Tuning a nanobody against a Paenibacillus GIY-YIG nuclease family protein

The target, a GIY-YIG nuclease family protein from Paenibacillus: MFTIKDELLSMIRVAGVKVLDEQIQVENRGNPHKLTKLNGKIVVYTFSYEGQHLKIGKAGPKSAARVNSHHYDPDSSMSNLSKSILGDTDFELYALSKSTVGEWIKNNTERIDILIDYQLGIFILNFVEAYLHLKFQPKYEGYEGQRRK

The starting binder, a 126-residue nanobody: QVQLQESGGGLVQAGGSLRLSCAASGNFLRRVVAGWYRQAPGKERELVASITDSGITVYADSVKGRFTISRDNAKNTVYLQMNSLKPEDTAVYYCAALVLGPGSGGFPGTTLRLYWGQGTQVTVSS

Predicted complex (target, then binder):
Amino acid sequence: MFTIKDELLSMIRVAGVKVLDEQIQVENRGNPHKLTKLNGKIVVYTFSYEGQHLKIGKAGPKSAARVNSHHYDPDSSMSNLSKSILGDTDFELYALSKSTVGEWIKNNTERIDILIDYQLGIFILNFVEAYLHLKFQPKYEGYEGQRRK
Amino acid sequence: QVQLQESGGGLVQAGGSLRLSCAASGNFLRRVVAGWYRQAPGKERELVASITDSGITVYADSVKGRFTISRDNAKNTVYLQMNSLKPEDTAVYYCAALVLGPGSGGFPGTTLRLYWGQGTQVTVSS
């Protein structure tokens, strides 16, 4: 049985790119979600609820504050997980509001961070993000024609 | 396919009680949250009550203290006990559930989908 880390390492190596095991780290943010400390790494992250992935994104090493706040705050001007959940009729039974959705996300979703050594560069970051989008087909990502029904 | 079937509606005098039931059938793993909405003629649908699989409940302010939601997981059924009914409780009551099912399309994971019952009429006469 293969982990997500093993899958990523295998595919990167099949592509002919050298990667060390320690250059890819997979961390569960816990319940409630713990703050992510990037330590100079780049990250691809995913949120899922009951095994259904909702949101996938990436960030550079200077973006820790953004990844720790924007998806939990429905008042952010950027598209974010909180706004998506509040507008999703599938979640209406929870009666979430702007004041409760952030904590609901921290306590009820699984967040997995894939931390990537900065030296691996932007092409690896983009590959990992694309792979996760293909693998998990998150509910709130992609063009309308790309969404799974 | 998942189906939700409501029962227990009807005509009752103000001050009376009714118990609604919503039974789930079909191919699914569990209902992660279930509950009731209601819609009176000419009005918007409103959430009445919901209950998660861990037992967390939500109630509309207009029904707090009078209605109680509960679930029986062995029977795949959710109940709404409605006491001290008022004419303004008159509406069609719809069961709804967010249901966890097996994954589809050859991808790993599970599928969450909201299902609705057909509705049951509750009429409270003065």
């Amino acid at each position: 049985m293969f982990t997500i880390k093993d899958e990523l390492l295998s595919m990167i190596r099949v592509a002919g790119v050298k990667v060390l095991d320690e250059q890819i780290q997979v961390e569960n943010r816990g319940n409630p979600h713990k703050l992510t400390k990037l330590n100079g790494k780049i990250v691809v992250y995913t949120f899922s609820y009951e095994g259904q992935h909702l949101k996938i994104g990436k960030a550079g090493p200077k973006s820790a504050a953004r990844v720790n706040s924007h998806h939990y705050d429905p008042d952010s001007s950027m598209s974010n997980l909180s706004k998506s959940i509040l507008g999703d009729t599938d979640f209406e039974l929870y009666a979430l509001s702007k004041s409760t959705v952030g904590e609901w996300i921290k306590n009820n979703t699984e967040r997995i961070d894939i931390l990537i050594d900065y030296q691996l560069g932007i092409f690896i970051l983009n590959f990992v993000e694309a792979y996760l989008h293909l693998k998990f087909q998150p509910k709130y990502e992609g063009y309308e024609g790309q969404r799974r029904k | 396919q998942v189906q939700l079937q409501e029962s227990g509606g009807g005509l009752v005098q103000a001050g009376g009680s009714l118990r609604l039931s919503c039974a789930a059938s079909g191919n699914f793993l569990r209902r992660v949250v279930a509950g009731w909405y209601r819609q009176a003629p000419g009005k918007e649908r409103e959430l009445v009550a919901s209950i998660t699989d861990s037992g967390i409940t939500v109630y509309a302010d207009s029904v707090k203290g009078r209605f109680t939601i509960s679930r029986d997981n062995a029977k795949n059924t959710v109940y709404l006990q409605m006491n001290s009914l008022k004419p303004e409780d008159t509406a069609v009551y719809y069961c709804a559930a967010l249901v966890l099912g097996p994954g589809s399309g050859g991808f790993p994971g599970t599928t969450l989908r909201l299902y609705w019952g057909q509705g049951t009429q509750v009429t409270v006469s003065s």

Numbering runs sequentially along each chain, with no antibody scheme. All structures and binding outcomes here are computed estimates, and none has been measured.

The site includes a helical stretch of the target carrying D90, E92, L93 and Y94, a strand-and-loop segment from Y49 to Q52, and a patch around Q137. At the start, the nanobody's V33, Y37, L47, S50 and A96 surround target L93. Its R30 forms a salt bridge with target E50, and its R45 another with target E92. Each variant is made from the working design, the best so far, and compared with it.

Which is predicted to bind more tightly, the starting design or a variant with R30K, V33I and T110Y? Prediction: the variant. In CDR1, lysine keeps the salt bridge to target E50, and the slightly larger isoleucine still rests against target L93 and Y94. In CDR3, tyrosine gives up threonine's hydrogen bond to the target's E50 backbone, while binder T52 and L100 also lose contacts. The contacts don't explain the gain, but all three swaps enter the working design.

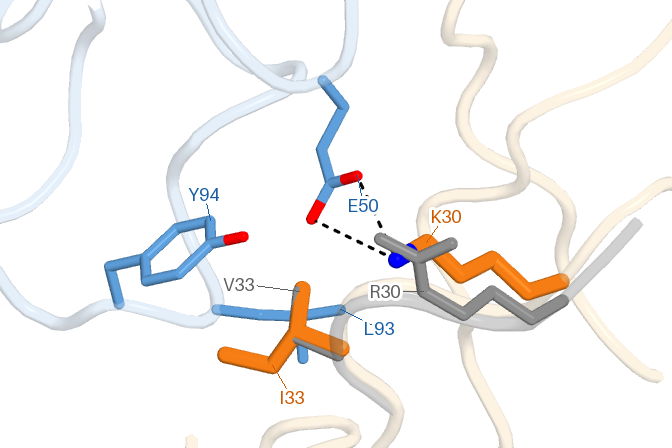
V33I and R30K beside target E50, L93 and Y94, with old side chains gray, new ones orange and target residues blue. In every panel, a dashed line is a polar contact in that particular model; some don't hold up in repeat predictions, and the text doesn't count them.

What affinity change is expected from K30S, S104P and F107P? Prediction: a decrease. Serine has no charge to pair with target E50. The CDR3 prolines lose a hydrogen bond to the target's K149 backbone and the contact with target Q137. Binder L100 settles against target E50, apparently too little to compensate.

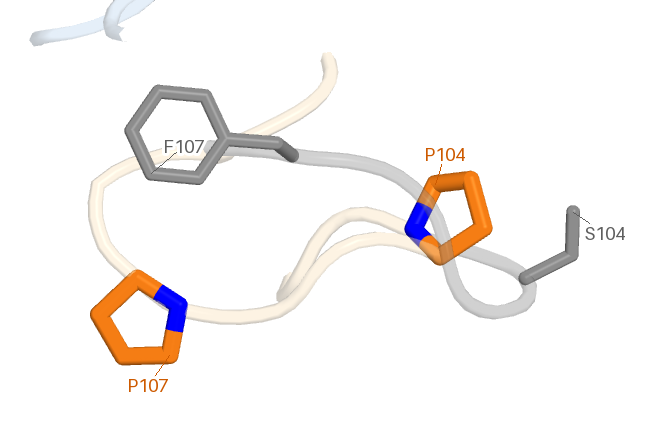
F107P and S104P, with the old binder laid onto the new pose and no target residue close enough to draw.

Is the combination of S50K, A97I and L100T a predicted upgrade for binding? Prediction: no, a large downgrade. No reliable complex emerges. Binder A97 and L100 only graze the target, but S50 in CDR2 nestles against target L93 and hydrogen bonds to its backbone. A long, charged lysine plausibly fits that spot poorly.

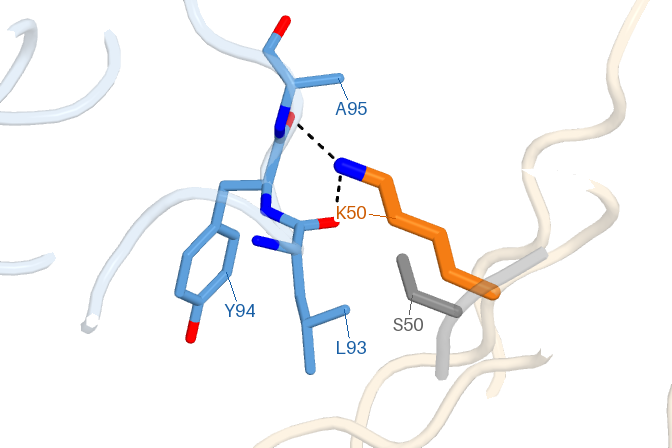
S50K near target L93, Y94 and A95.

True or false: a variant with S50P, A97I and L112Q is expected to bind about as well as the working design? Prediction: false, it binds far worse. Its placement on the target is uncertain. Proline lacks the hydroxyl that serine offers the target's L93 backbone, and glutamine puts a polar group where CDR3's L112 lies against target Y49 and Q52. Either could matter.

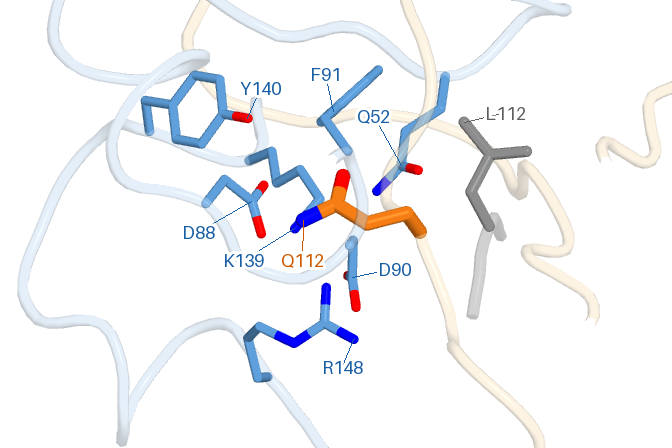
L112Q, laid onto the earlier design's pose, with target residues including Q52, D90 and F91.

Would D53S, F107P and T111I make the modelled binding better or worse? Prediction: much worse. Serine removes a CDR2 negative charge near target E50, which sounds helpful, and isoleucine brushes target Q52 just as threonine does. But proline again loses target Q137, and framework R45 loses its salt bridge to target E92. Those losses may outweigh the contacts gained by binder V32, Y37 and L114.

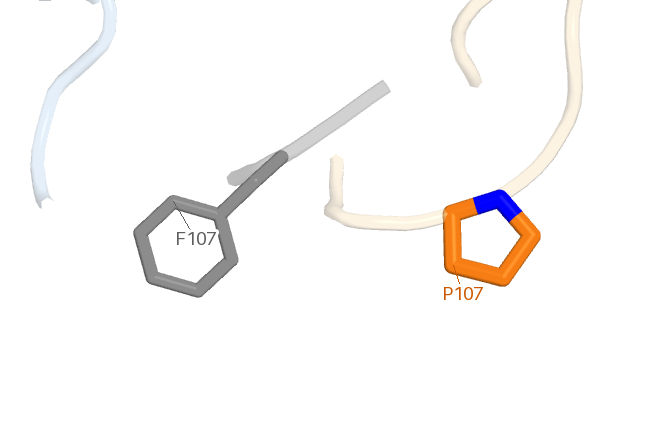
F107P, with the old binder laid onto the new pose and no target residue within drawing range.

Is a variant with I33F, D53S and F107I worth pursuing for predicted binding? Prediction: no, it binds far worse. There is no dependable pose to inspect. Phenylalanine may be too bulky for the space isoleucine fills against target L93 and Y94, though the other swaps could contribute.

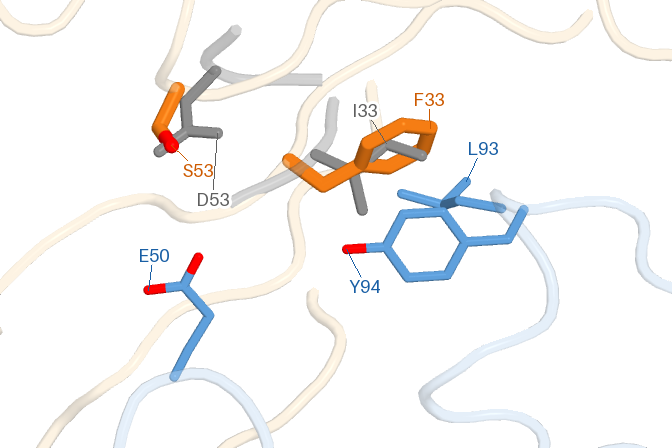
I33F and D53S with target E50, L93 and Y94.

Which should bind more tightly, the working design or a variant with I33L, G35P and A96K? Prediction: the working design, by a wide margin. The variant finds no convincing pose. All three original residues border target L93, with G35 only just in reach. Proline constrains the backbone and lysine brings bulk and charge, so the space around that leucine may be disrupted.

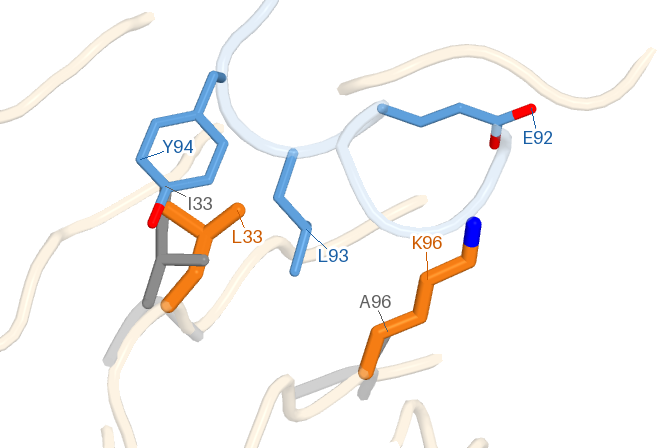
I33L and A96K, laid onto the earlier design's pose, near target E92, L93 and Y94.

How is affinity expected to change with V32W, I33V and G35A? Prediction: a large decrease. The complex cannot be modelled with confidence. The starting design docks with valine at 33, so suspicion falls more on the added bulk: tryptophan where binder V32 meets target E50, or a methyl group at 35 near target L93.

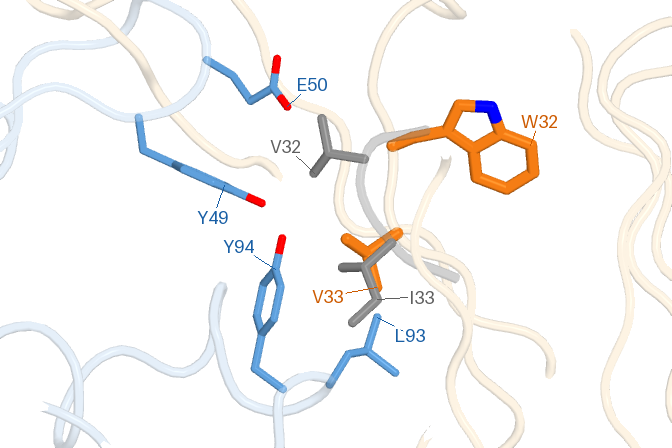
I33V and V32W, laid onto the earlier design's pose, with target Y49, E50, L93 and Y94.

Do S50I, F107W and L112P add up to a predicted upgrade? Prediction: no, a steep downgrade. The pose becomes unreliable. Isoleucine cannot supply serine's side-chain hydrogen bond, and tryptophan enlarges the ring beside target Q137. Binder L112 makes a backbone hydrogen bond to target Q52, which proline, lacking an amide hydrogen, could disturb.

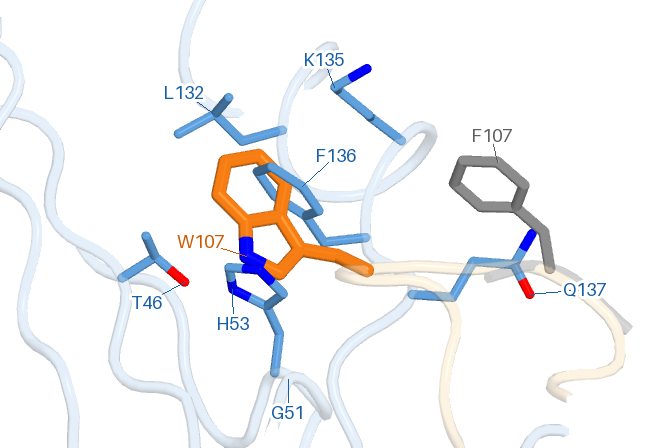
F107W, laid onto the earlier design's pose, near target residues including K135, F136 and Q137.

True or false: D53R, V58L and F107W leave predicted binding about the same? Prediction: false, it is far worse. Arginine removes the like-charge pairing with target E50 but forms no lasting contact. Leucine in CDR2 reaches target A95, and tryptophan trades target Q137 for L134. Binder L114 gains target L93, while R45 loses its salt bridge. New nonpolar contacts evidently don't guarantee a better interface.

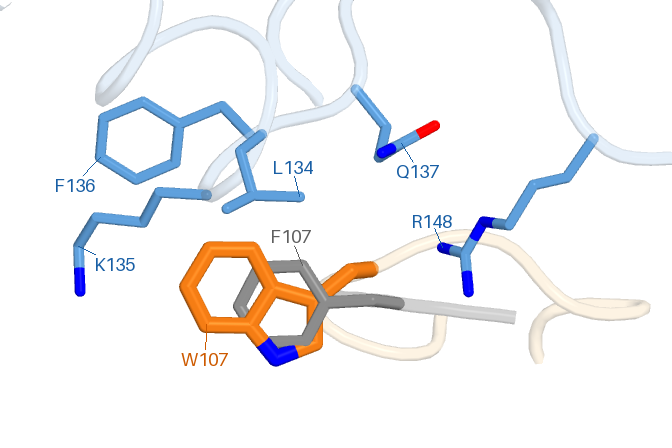
F107W with target L134, K135, F136, Q137 and R148.

Would S50I, F107E and L114R help or hurt modelled binding? Prediction: they hurt badly. No trustworthy pose results. Arginine might seem a good partner for target D90, which CDR3's L114 touches, but it comes with the loss of the hydroxyl at 50 and the ring at 107, so its own effect is hidden.

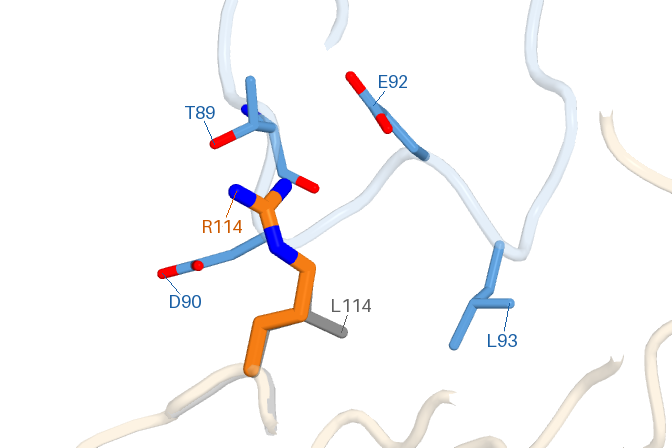
L114R, laid onto the earlier design's pose, near target T89, D90, E92 and L93.

Do the predictions support pursuing K30L, L100T and F107I? Prediction: no, this variant binds worse. Isoleucine keeps the contact with target Q137, threonine sits closer against target E50, and binder V32 and Y110 pick up target Y49 and G51. Leucine at 30 cannot form the salt bridge to target E50, the likeliest cost.

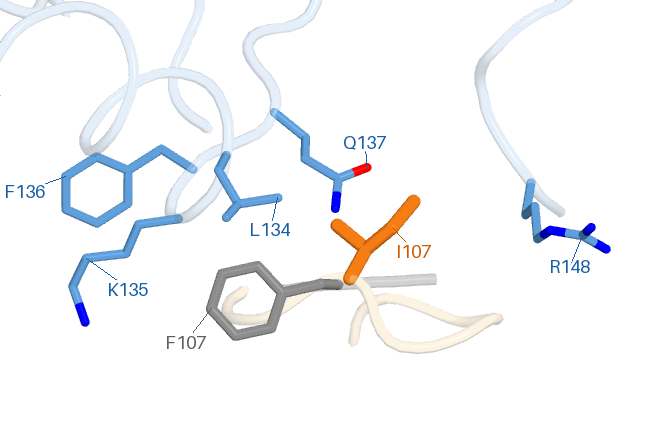
F107I beside target L134, K135, F136, Q137 and R148.

Which is the tighter predicted binder, the working design or a variant with D53Y, S104D and L112V? Prediction: the working design, by far. The variant has no well-defined pose. Tyrosine adds bulk near target E50, aspartate replaces the serine bonded to the target's K149 backbone, and valine may be too short to cover target Y49 and Q52.

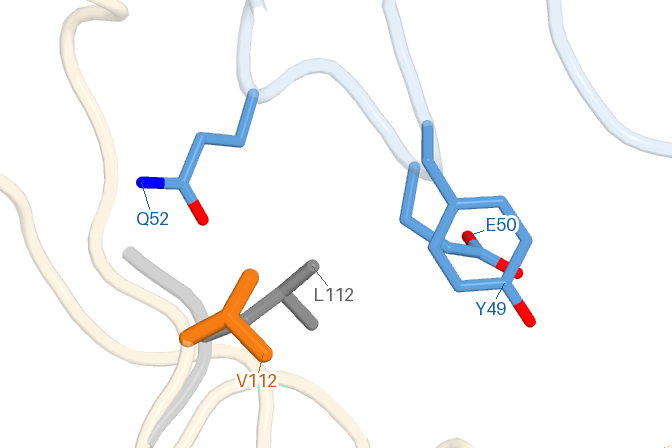
L112V, laid onto the earlier design's pose, with target Y49, E50 and Q52.

What should G35N, L98N and L112F do to affinity? Prediction: lower it sharply. The docking is again uncertain. Asparagine adds a side chain near target L93 and replaces the CDR3 leucine touching target D90. Phenylalanine keeps position 112 hydrophobic but changes its shape. Any of these could be responsible.

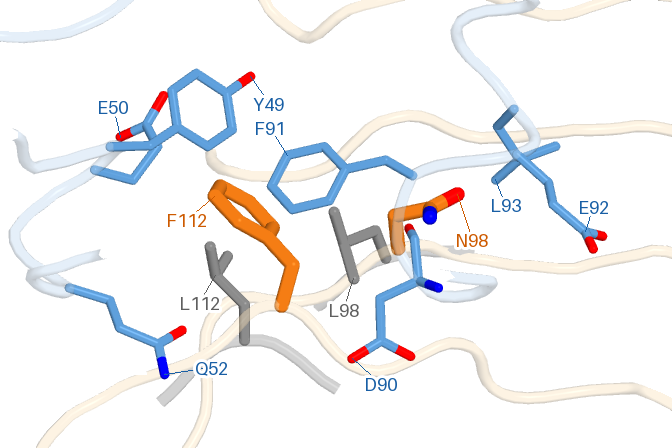
L112F and L98N, laid onto the earlier design's pose, with target residues including Y49, Q52, D90 and L93.

Are I33V, R113H and L114N together a predicted upgrade? Prediction: no, a major downgrade. Valine still meets target L93 and Y94, asparagine still touches target D90, and neither residue at 113 engages the target. Binder T52 regains target Y94, while R45 loses its salt bridge to target E92. These modest changes don't readily explain so large a drop.

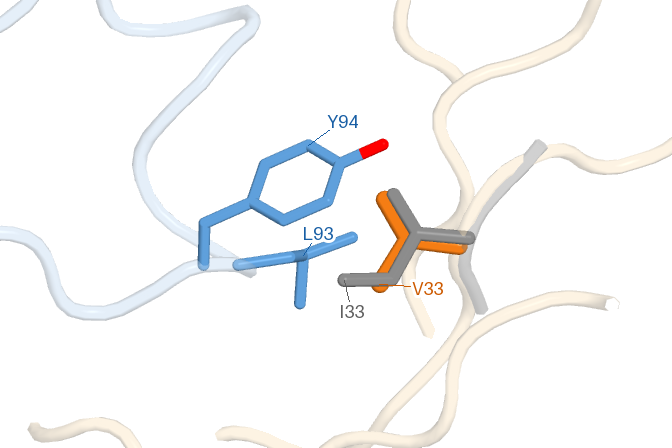
I33V against target L93 and Y94.

True or false: a variant with V32Y, I33F and L114N should bind about as well as the working design? Prediction: false, it binds much worse. It cannot be placed reliably. Neighboring aromatic rings may crowd CDR1 against target E50, L93 and Y94, though L114N, near target D90, also appears in the previous setback.

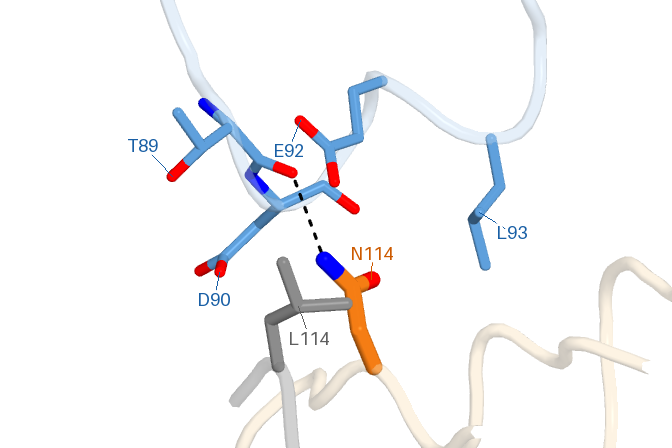
L114N near target T89, D90, E92 and L93.

Would K30E, S104N and F107L strengthen or weaken the predicted binding? Prediction: they weaken it greatly. Leucine keeps touching target Q137, but asparagine loses the hydrogen bond to the target's K149 backbone. Glutamate at 30 loses the salt bridge and may be repelled by target E50, which would fit a steeper fall than in the variants with serine or leucine there.

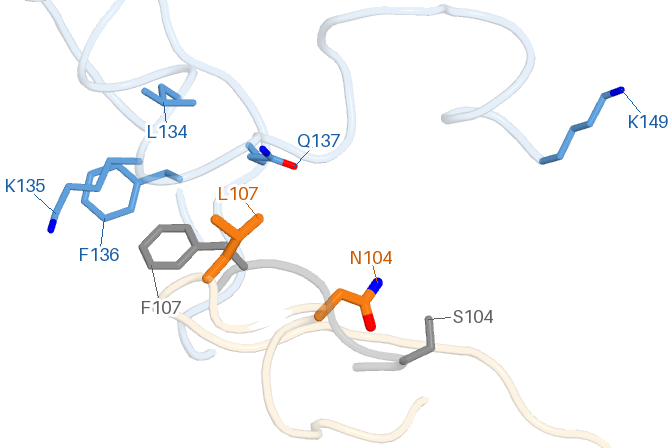
F107L and S104N with target residues including F136, Q137 and K149.

Is a variant with L98T, G109E and T111I worth pursuing for predicted binding? Prediction: yes, it binds better. Where leucine simply leans on target D90, threonine hydrogen bonds to its backbone. E109 makes no persistent contact, and I111 only skims target Q52. Binder Y37, T52 and L100 gain contacts with target E92, Y94 and E50, respectively. Binder D53 no longer sits close to target E50, and L114 loses its packing against target D90. The new hydrogen bond is a plausible contributor, but no swap is tested alone. All three are kept.

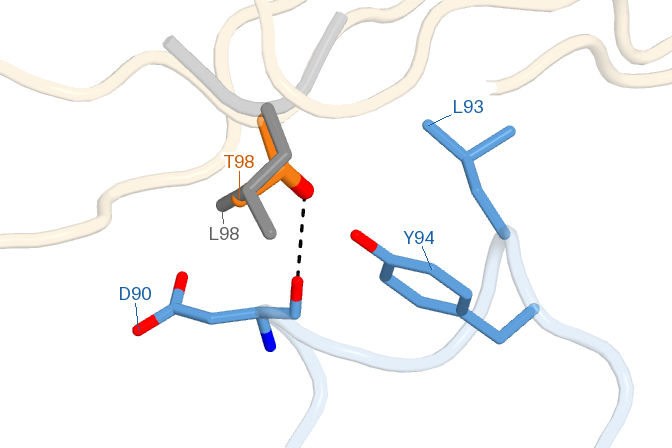
L98T beside target D90, L93 and Y94.

That variant is the best overall, with a confidently modelled interface and better predicted binding than the start. It carries R30K, V33I, L98T, G109E, T110Y and T111I.

The final sequence: QVQLQESGGGLVQAGGSLRLSCAASGNFLKRVIAGWYRQAPGKERELVASITDSGITVYADSVKGRFTISRDNAKNTVYLQMNSLKPEDTAVYYCAATVLGPGSGGFPEYILRLYWGQGTQVTVSS

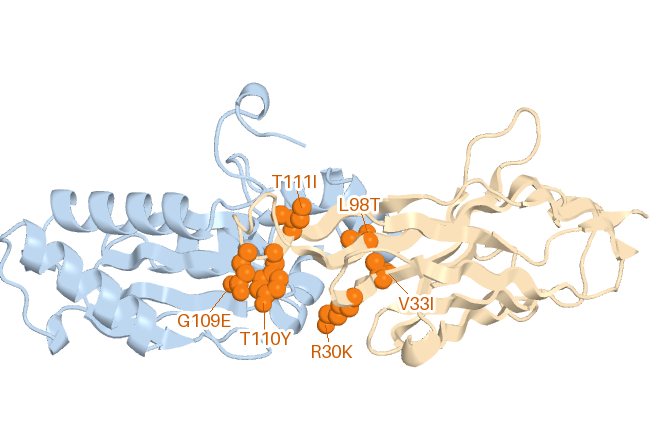
The final complex, with the target pale blue, the binder pale orange and side chains that differ from the start as orange spheres.

So what does this target want? Since the swaps always come in groups, the lessons are inferences. The predictions favor a close fit around target L93 and Y94, built from binder I33, Y37, S50, T52 and A96. Keep isoleucine at 33, a small hydrogen-bonding serine at 50 and glycine at 35. Every variant that changes 35 or 50, or puts an aromatic ring at 32 or 33, loses its reliable pose.

At target E50, the predictions favor a positive charge at binder position 30, with V32 and L100 alongside. Around target D90 and E92, they favor hydrogen bonds from T98, Y37 and the L114 backbone. The R45 salt bridge disappears in several poor variants, but it is not among the final contacts either, so it may be dispensable.

Elsewhere in CDR3, they favor leucine at 112 against target Y49 and Q52, and phenylalanine at 107 against target Q137; no variant replacing either comes out ahead. The swaps to avoid are those that crowd target L93, remove the positive charge facing target E50, or put proline at these contact positions.